Researcher: The site on this bacterial DNA gyrase inhibitor mixes aromatic and aliphatic side chains with charges of both signs and exposed loop backbone. A minibinder has to cover that surface while compensating polar groups for the water they lose.

The target sequence is: MTDSKIETTSAAAYIFMRRTGAYGAENAALMESFKAWLRSRNLLEEDSVILGIAQDDPAVTPPERCRYDVCFLTDDCRKRFEGTFDPVSGNRIEYGTTGGGVYAVFTIEHSAHAVEQAWNNLFAELSKYRLTVDRSRPVVERYACTMVRNHLCEICVPIQQPAG

The starting binder is: MTKKAKKVIKEVKESGDKEAGKLFKKIKKNPDDPDVDDLVAFRKAILSLIKEKKMTKKEKDDFLYLLGQQFKDSKSDELRLFLMGLSFAANS

Structure prediction before any mutation:
């Protein structure tokens, strides 16, 4: 991790595909399937944002029940795609929202290895900056297309606001 | 839960001779405020143990869940993020 910042995000809507099962390489495969589907529908634009959301805490959720969501931020696609299926992968397209909030945002290299190392190091980064996690919201991997073209992405840790 | 995951978690909890066991006991004594350097060492010890035992993916997943359960009541954000990070690292 090379940079960090504090960011307040707005609530946002998205469409998503979900995998249920132990976190690992299959989550990356889901992301690739989702990107292929987005391309097949000509949905990706220069300012598009894709999220990877680990919805469950593996310390308290059995591996077979852990949910990982790959999300495309959009205001416009719900009526077209909610409840439909990608015929190539068989995955269902679902609709969701984020509530927004305050995040510690870490910029990382856009590679599978760098993302795994970032997850590995989050506890040390949290301690260095004395941040308090908001446990009611998930950690989010953020893949903005403007950053991805520069070989970067972000991991966003939900935090409690330090002062009212 | 797999039999190997249950055996290995028991070994970690009970063994004072191995690095993973020593660090487990040290962290367990103050789970709400663990030393970050101990967590770094524990990560290395746990990943090394997984490799040494030649765990399958299911065995690794089960073991890491059982390990997480040992600290489920911890108030430490660092320990929570550490345990989540192990789940991502164990399959790399």
């Amino acid at each position: 991790m090379t940079d960090s910042k504090i960011e307040t995000t707005s609530a946002a809507a998205y469409i998503f595909m979900r995998r249920t099962g132990a976190y690992g390489a299959e989550n990356a495969a889901l992301m690739e399937s989702f990107k292929a589907w987005l391309r097949s529908r000509n949905l990706l634009e220069e300012d598009s944002v894709i999220l990877g959301i680990a919805q469950d805490d593996p310390a308290v959720t059995p591996p077979e029940r852990c949910r990982y969501d790959v999300c495309f931020l959009t205001d416009d696609c719900r009526k077209r795609f909610e409840g439909t299926f990608d015929p190539v992968s068989g995955n269902r397209i679902e609709y969701g929202t984020t509530g927004g909030g305050v995040y510690a945002v870490f910029t990382i290299e856009h590679s599978a290895h760098a993302v795994e190392q970032a997850w590995n190091n989050l506890f040390a980064e949290l301690s260095k900056y004395r941040l308090t996690v908001d446990r009611s919201r998930p950690v989010v991997e953020r893949y903005a297309c403007t950053m991805v073209r520069n070989h970067l992405c972000e991991i966003c840790v939900p935090i409690q606001q330090p002062a009212g | 839960m797999t039999k190997k995951a249950k055996k290995v978690i028991k070994e970690v909890k009970e063994s004072g001779d191995k690095e993973a066991g020593k660090l487990f006991k040290k962290i367990k004594k103050n789970p709400d405020d663990p030393d970050v350097d101990d967590l770094v060492a524990f990560r290395k010890a746990i990943l090394s143990l997984i490799k040494e035992k030649k765990m399958t993916k299911k065995e690794k997943d089960d073991f890491l869940y059982l390990l997480g359960q040992q600290f489920k009541d911890s108030k430490s954000d660092e320990l929570r993020l550490f345990l989540m990070g192990l789940s991502f690292a164990a399959n790399s």

Modeller: All the structures and binding outcomes here come from computation rather than measurement. Each variant is compared with the template, the best design so far, and every swap is in the binder.

Researcher: Binder Glu78, in helix 5, rests against target Phe123, Leu126 and Ser127. How does predicted affinity change with glutamate 78 to asparagine?

Modeller: It holds about steady, so the template stays. The shorter Asn78 reaches only Ser127, suggesting that glutamate's other contacts add little.

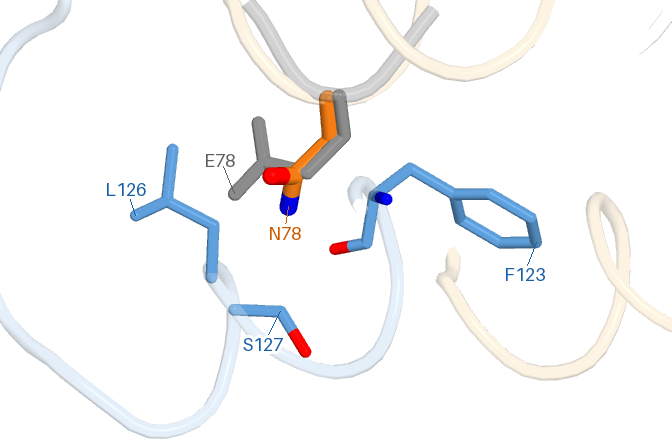
Glutamate 78 to asparagine, with the old side chain gray, the new one orange, and target Phe123, Leu126 and Ser127 blue. Throughout, dashed lines are the polar contacts of just the one model drawn; the text follows the consensus of the predictions, so the two can differ.

Researcher: At that same position, is glutamate 78 to valine favourable?

Modeller: It is predicted to be neutral and is not kept. Val78 touches target Phe123 and Ser127, but a small hydrophobic group apparently offers no net advantage.

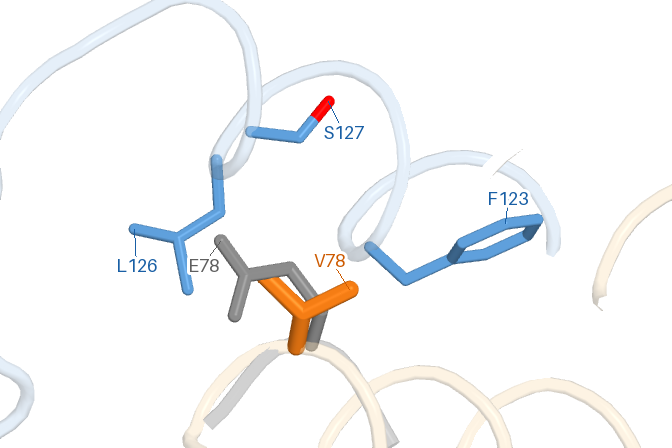
Glutamate 78 to valine, beside target Phe123, Leu126 and Ser127.

Researcher: What's the likely effect of valine 40 to arginine, glycine 68 to valine, serine 74 to tryptophan and phenylalanine 82 to valine? On the target, Phe123 meets binder Val40 and Phe82, Ala59 grazes Gly68, and Arg135 hydrogen-bonds to Ser74's backbone.

Modeller: A large predicted loss, so they are dropped. No reliable bound arrangement emerges. Disturbing the hydrophobic cover over Phe123 may contribute, but no swap is isolated.

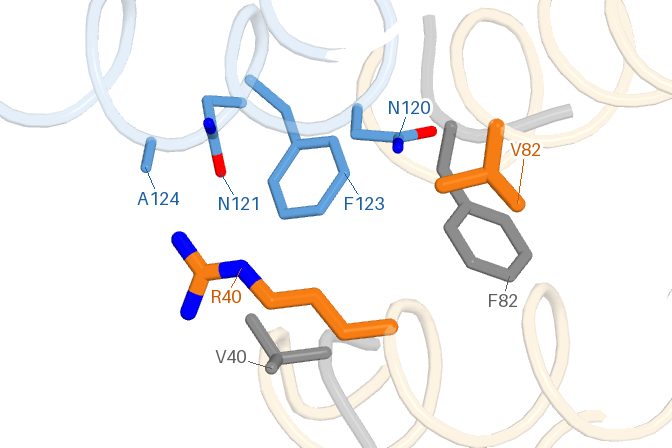
Valine 40 to arginine and phenylalanine 82 to valine, with target Asn120, Asn121, Phe123 and Ala124.

Researcher: What is expected from aspartate 62 to glutamate, glutamate 78 to aspartate, leucine 81 to tyrosine and leucine 86 to tyrosine? Binder Asp62 and Leu86 skim target Pro63 and Asn120 respectively, while Glu78 and Leu81 share target Phe123 and Leu126.

Modeller: Binding is expected to diminish sharply, and the template stays. The binder cannot be placed with confidence. Burying Tyr81's hydroxyl among hydrophobic groups is one possible cost.

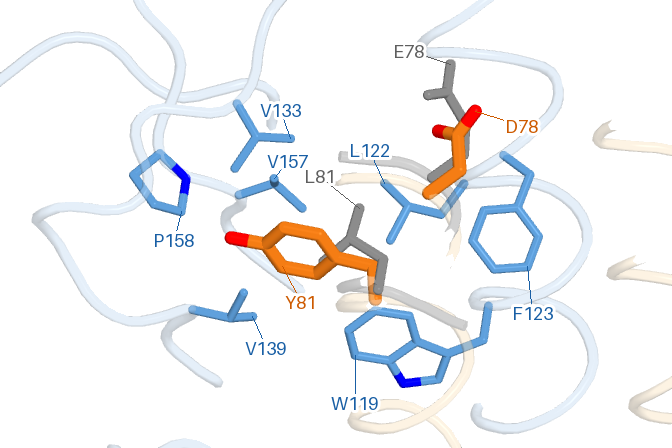
Leucine 81 to tyrosine and glutamate 78 to aspartate, with target residues including Leu122, Phe123 and Val133.

Researcher: Binder Gly68, in helix 4, hardly reaches target Ala59. How does affinity respond to glycine 68 to proline?

Modeller: Predicted affinity falls steeply, so glycine stays. Pro68 contacts Ala59, but binder Lys57 loses its salt bridge to target Glu26. Proline lacks a backbone amide hydrogen and probably distorts the helix.

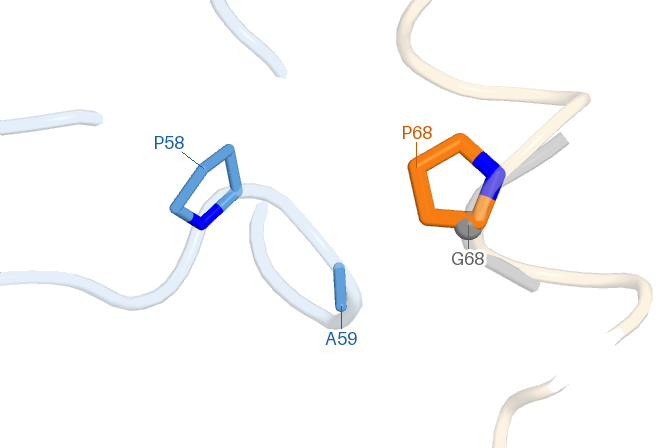
Glycine 68 to proline, beside target Pro58 and Ala59.

Researcher: Is it favourable to combine valine 40 to isoleucine, glycine 68 to alanine, leucine 81 to phenylalanine and asparagine 91 to proline? In order, the old residues meet target Phe123, graze Ala59, contact Leu122, Phe123 and Leu126, and hydrogen-bond to Tyr23's backbone.

Modeller: The prediction is neutral, and none carries forward. Binder Ile40 keeps Phe123, Ala68 meets Ala59, and Phe81 adds target Val133, Val139 and Val157, while Pro91 loses the hydrogen bond. Gains and losses may cancel.

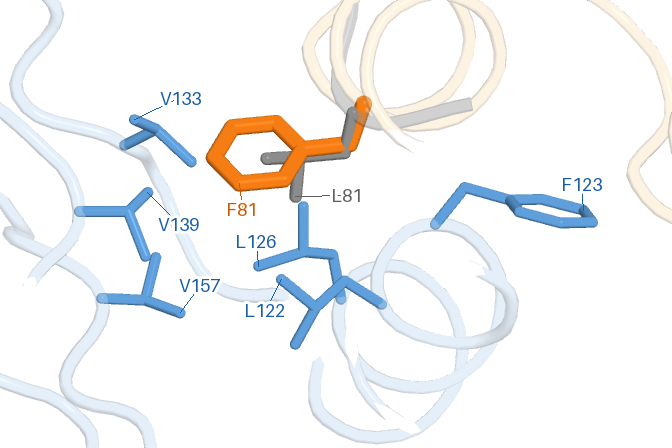
Leucine 81 to phenylalanine, among target Leu122, Phe123, Leu126, Val133, Val139 and Val157.

Researcher: What's likely with aspartate 61 to leucine, lysine 72 to tryptophan, glutamate 78 to methionine and glycine 85 to histidine? Binder Asp61 touches target Ala22 and Pro63, and Glu78 the Phe123 patch. Lys72 skims target Val60, and Gly85 target Trp119 and Asn120.

Modeller: A large loss is predicted, leaving the template unchanged. Without a dependable complex, contacts cannot explain it, though histidine might crowd the space glycine leaves.

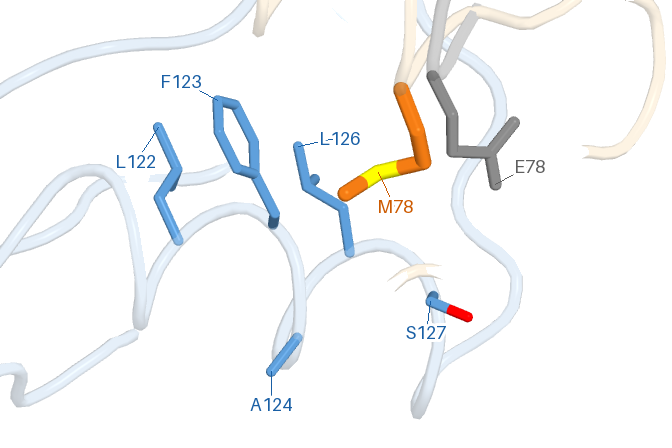
Glutamate 78 to methionine, with target Leu122, Phe123, Ala124, Leu126 and Ser127.

Researcher: Binder Arg80 forms a salt bridge with target Asp57 and lies against target Arg135. What is expected from arginine 80 to tyrosine?

Modeller: It is expected to enhance binding, and this variant becomes the template. Tyr80 fits against target Asp57, Val133 and Arg135. Relieving repulsion between the arginines while adding a ring probably outweighs the lost salt bridge.

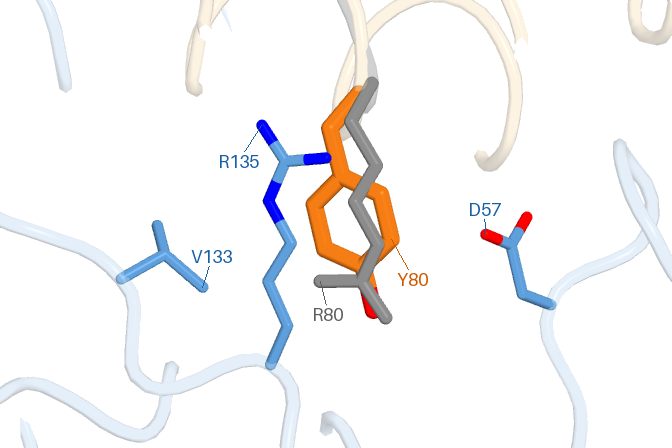
Arginine 80 to tyrosine, with target Asp57, Val133 and Arg135.

Researcher: How does affinity change with lysine 57 to arginine, aspartate 62 to glutamate, tyrosine 65 to leucine and methionine 84 to valine? The old residues respectively sit near target Arg19, graze Pro63, cover Ala59 through Pro63, and touch Pro58 and Trp119.

Modeller: Predicted affinity falls, so the template stays. Binder Arg57 gains a salt bridge to target Glu26 and Val84 keeps methionine's partners, but Leu65 retains only target Val60. Uncovering that loop is a plausible contributor.

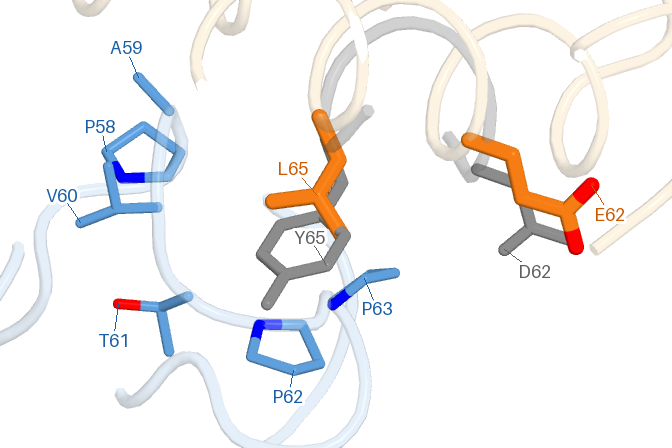
Tyrosine 65 to leucine and aspartate 62 to glutamate, along target Pro58 through Pro63.

Researcher: Binder Phe82 leans on target Phe123. Is phenylalanine 82 to lysine favourable?

Modeller: No, it is predicted to be strongly unfavourable and is dropped. Lys82 only brushes target Asn120, and binder Leu39 and Val40 also lose Phe123. A charge here probably disrupts the hydrophobic cluster.

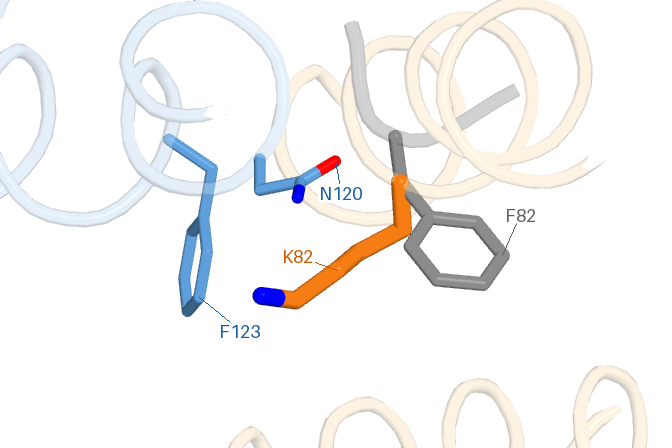
Phenylalanine 82 to lysine, with target Asn120 and Phe123.

Researcher: Binder Gly85 scarcely contacts target Trp119 and Asn120. What's the likely effect of glycine 85 to tyrosine?

Modeller: A loss in modelled binding, so glycine stays. Tyr85 reaches target Trp119 and Val139, but binder Leu39 and Val40 leave target Phe123. The ring may wedge the surfaces apart.

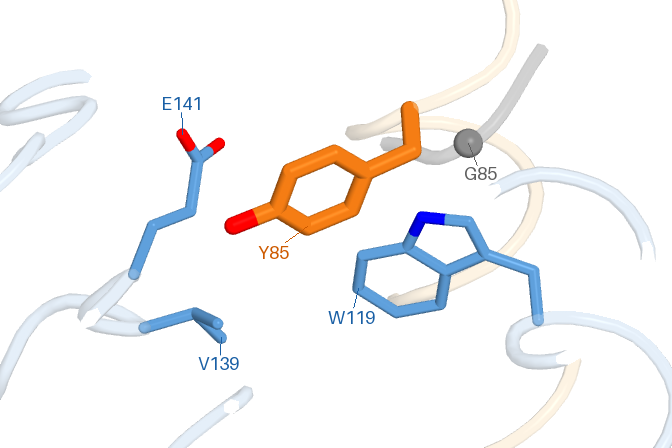
Glycine 85 to tyrosine, with target Trp119, Val139 and Glu141.

Researcher: What is expected from leucine 83 to phenylalanine, methionine 84 to isoleucine, serine 87 to tryptophan and phenylalanine 88 to tyrosine? In order, the old residues skim target Pro58 and Ala59, touch Pro58 and Trp119, hydrogen-bond to Tyr23's backbone, and contact Tyr23 and Trp119.

Modeller: No real effect is expected, and the template stays. Binder Tyr88 gains a hydrogen bond to target Asn27, while Trp87 trades serine's bond for contact with target Ala22, Pro58 and Pro63. These exchanges may balance.

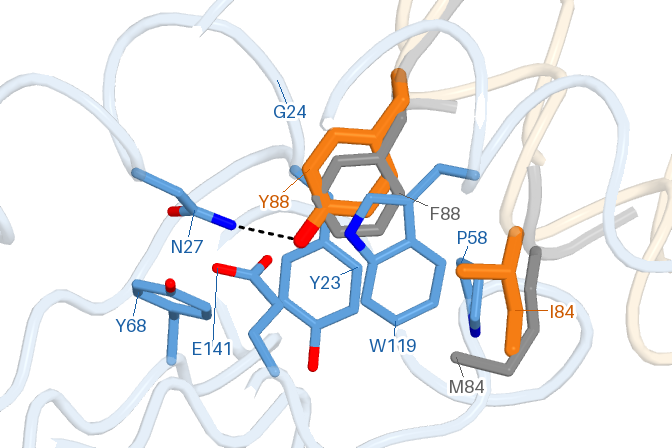
Phenylalanine 88 to tyrosine and methionine 84 to isoleucine, with target residues including Tyr23, Asn27, Pro58 and Trp119.

Researcher: How does affinity respond to lysine 57 to glutamine, lysine 75 to tyrosine, tyrosine 80 to tryptophan and leucine 83 to proline? The lysines lie near target Arg19 and Arg135 respectively. Binder Tyr80 meets target Asp57, Val133 and Arg135, and Leu83 grazes target Pro58 and Ala59.

Modeller: Predicted affinity falls, and none is kept. Binder Trp80 hydrogen-bonds to Asp57 and adds target Val139, while Pro83 meets Ala59. Proline may strain helix 5, though the swaps cannot be separated.

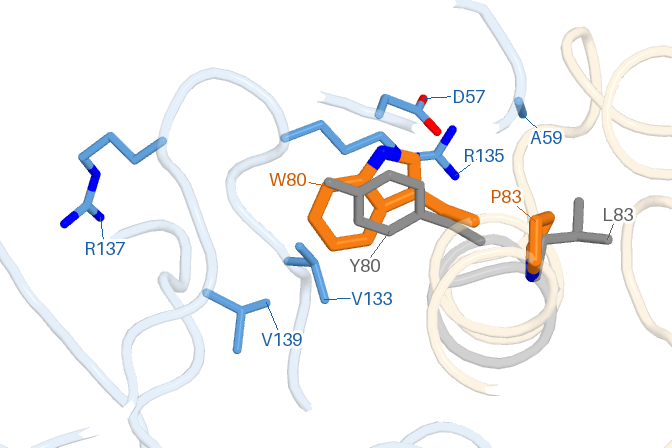
Tyrosine 80 to tryptophan and leucine 83 to proline, with target residues including Asp57, Ala59, Arg135 and Val139.

Researcher: Is it favourable to combine tyrosine 65 to phenylalanine, leucine 83 to phenylalanine, methionine 84 to tyrosine and phenylalanine 88 to tyrosine? The old residues respectively cover target Ala59 through Pro63, skim Pro58 and Ala59, touch Pro58 and Trp119, and contact Tyr23 and Trp119.

Modeller: Yes, it is predicted to be favourable, and all four enter the template. Binder Phe65 keeps the loop covered, Phe83 rests on target Ala59, Tyr84 adds target Tyr23, Ala54 and Asp57, and Tyr88 hydrogen-bonds to target Asn27. Phe83 and Tyr88 also appear in an earlier neutral variant, making Tyr84 a tempting explanation, but the credit belongs to the set.

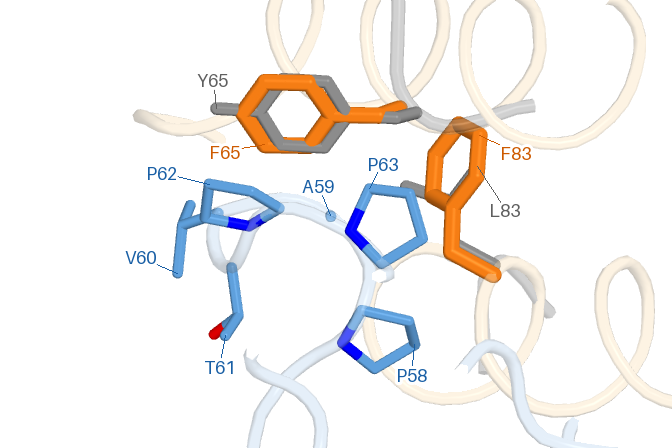
Tyrosine 65 to phenylalanine and leucine 83 to phenylalanine, along target Pro58 through Pro63.

Researcher: What's likely with arginine 43 to glutamine, phenylalanine 65 to tyrosine, glutamate 78 to threonine and tyrosine 88 to phenylalanine? In order, the old residues hydrogen-bond to target Asn120 and Asn121, cover the Ala59 loop, touch Ser127, and bond to Asn27 beside Tyr23 and Trp119.

Modeller: No real change is predicted, so the template stays. Binder Gln43 keeps the bond to Asn120's backbone, Thr78 meets target Phe123, and both rings retain their packing. The bonds to Asn121 and Asn27 appear dispensable in this combination.

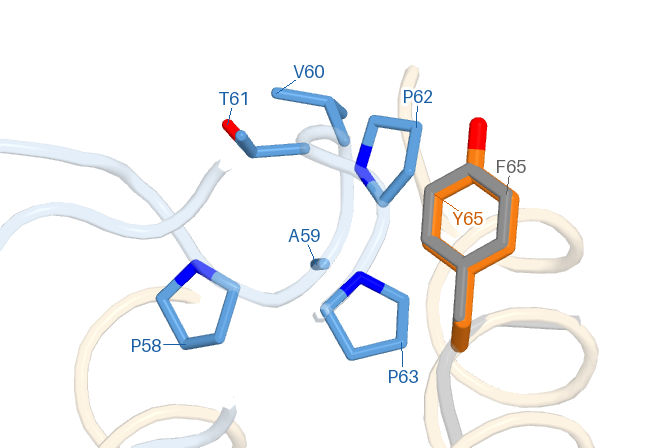
Phenylalanine 65 to tyrosine, along target Pro58 through Pro63.

Researcher: What is expected from valine 40 to tyrosine, serine 74 to threonine, glutamate 78 to leucine and phenylalanine 82 to glutamine? Binder Val40 and Phe82 touch target Phe123, Ser74's backbone bonds to target Arg135, and Glu78 meets target Ser127.

Modeller: Binding is expected to stay about the same, and the template stands. Binder Thr74 preserves the backbone bond, while Tyr40, Leu78 and Gln82 all contact Phe123. Unlike lysine, glutamine is uncharged, and its new neighbours may compensate for the missing ring.

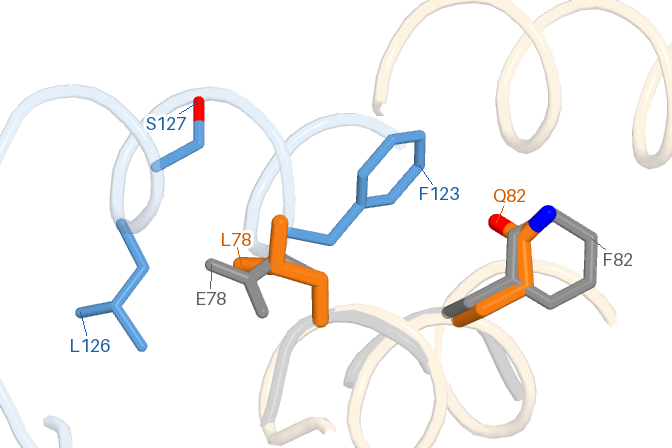
Glutamate 78 to leucine and phenylalanine 82 to glutamine, with target Phe123, Leu126 and Ser127.

Researcher: Binder Tyr80 lies against target Asp57, Val133 and Arg135. How does affinity change with tyrosine 80 to aspartate?

Modeller: Predicted affinity falls, so tyrosine stays. Asp80 forms a salt bridge with Arg135 but sits near Asp57 and loses Val133. This seems to mirror arginine's problem: either charge attracts one neighbour and repels the other.

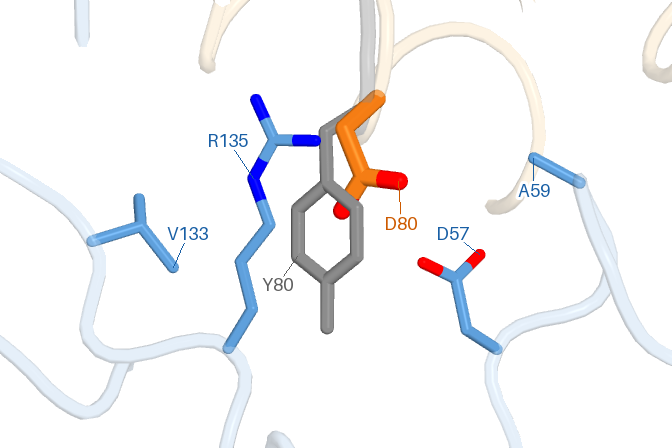
Tyrosine 80 to aspartate, with target Asp57, Ala59, Val133 and Arg135.

Researcher: Which design is best overall?

Modeller: The one carrying arginine 80 to tyrosine, tyrosine 65 to phenylalanine, leucine 83 to phenylalanine, methionine 84 to tyrosine and phenylalanine 88 to tyrosine. It is predicted to bind far better than the start, with a confidently modelled interface.

Its sequence is: MTKKAKKVIKEVKESGDKEAGKLFKKIKKNPDDPDVDDLVAFRKAILSLIKEKKMTKKEKDDFLFLLGQQFKDSKSDELYLFFYGLSYAANS

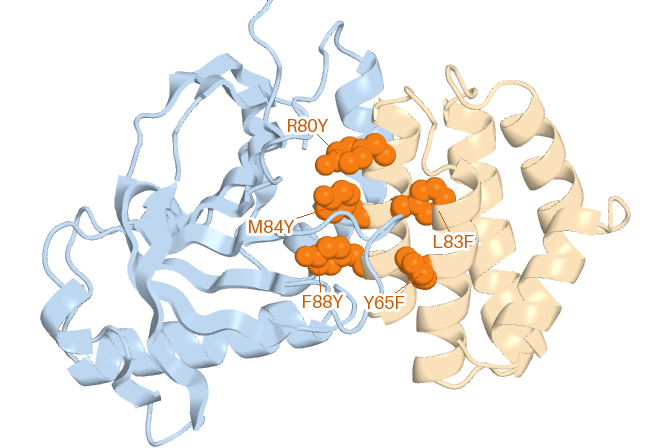
The final complex, with the target pale blue, the binder pale orange and side chains that differ from the start as orange spheres.

Researcher: What does this target want from a binder?

Modeller: The predictions favour an uncharged ring at binder position 80, between target Asp57 and Arg135. As a set, they favour aromatics at binder 65 and 83 along the target's Ala59 loop, and at 84 and 88 against target Tyr23 and Trp119. Binder Val36, Leu39, Val40, Leu81 and Phe82 supply hydrophobic cover for target Phe123. Target Arg135 is held by binder Asp77 and the backbone of positions 74 to 76, while position 78 tolerates several side chains.

In the binder, the predictions argue against either charge at 80, lysine at 82, proline at 68 and a bulky residue at 85. New contacts appear to be a poor trade when they pull the binder's hydrophobic cluster away from target Phe123.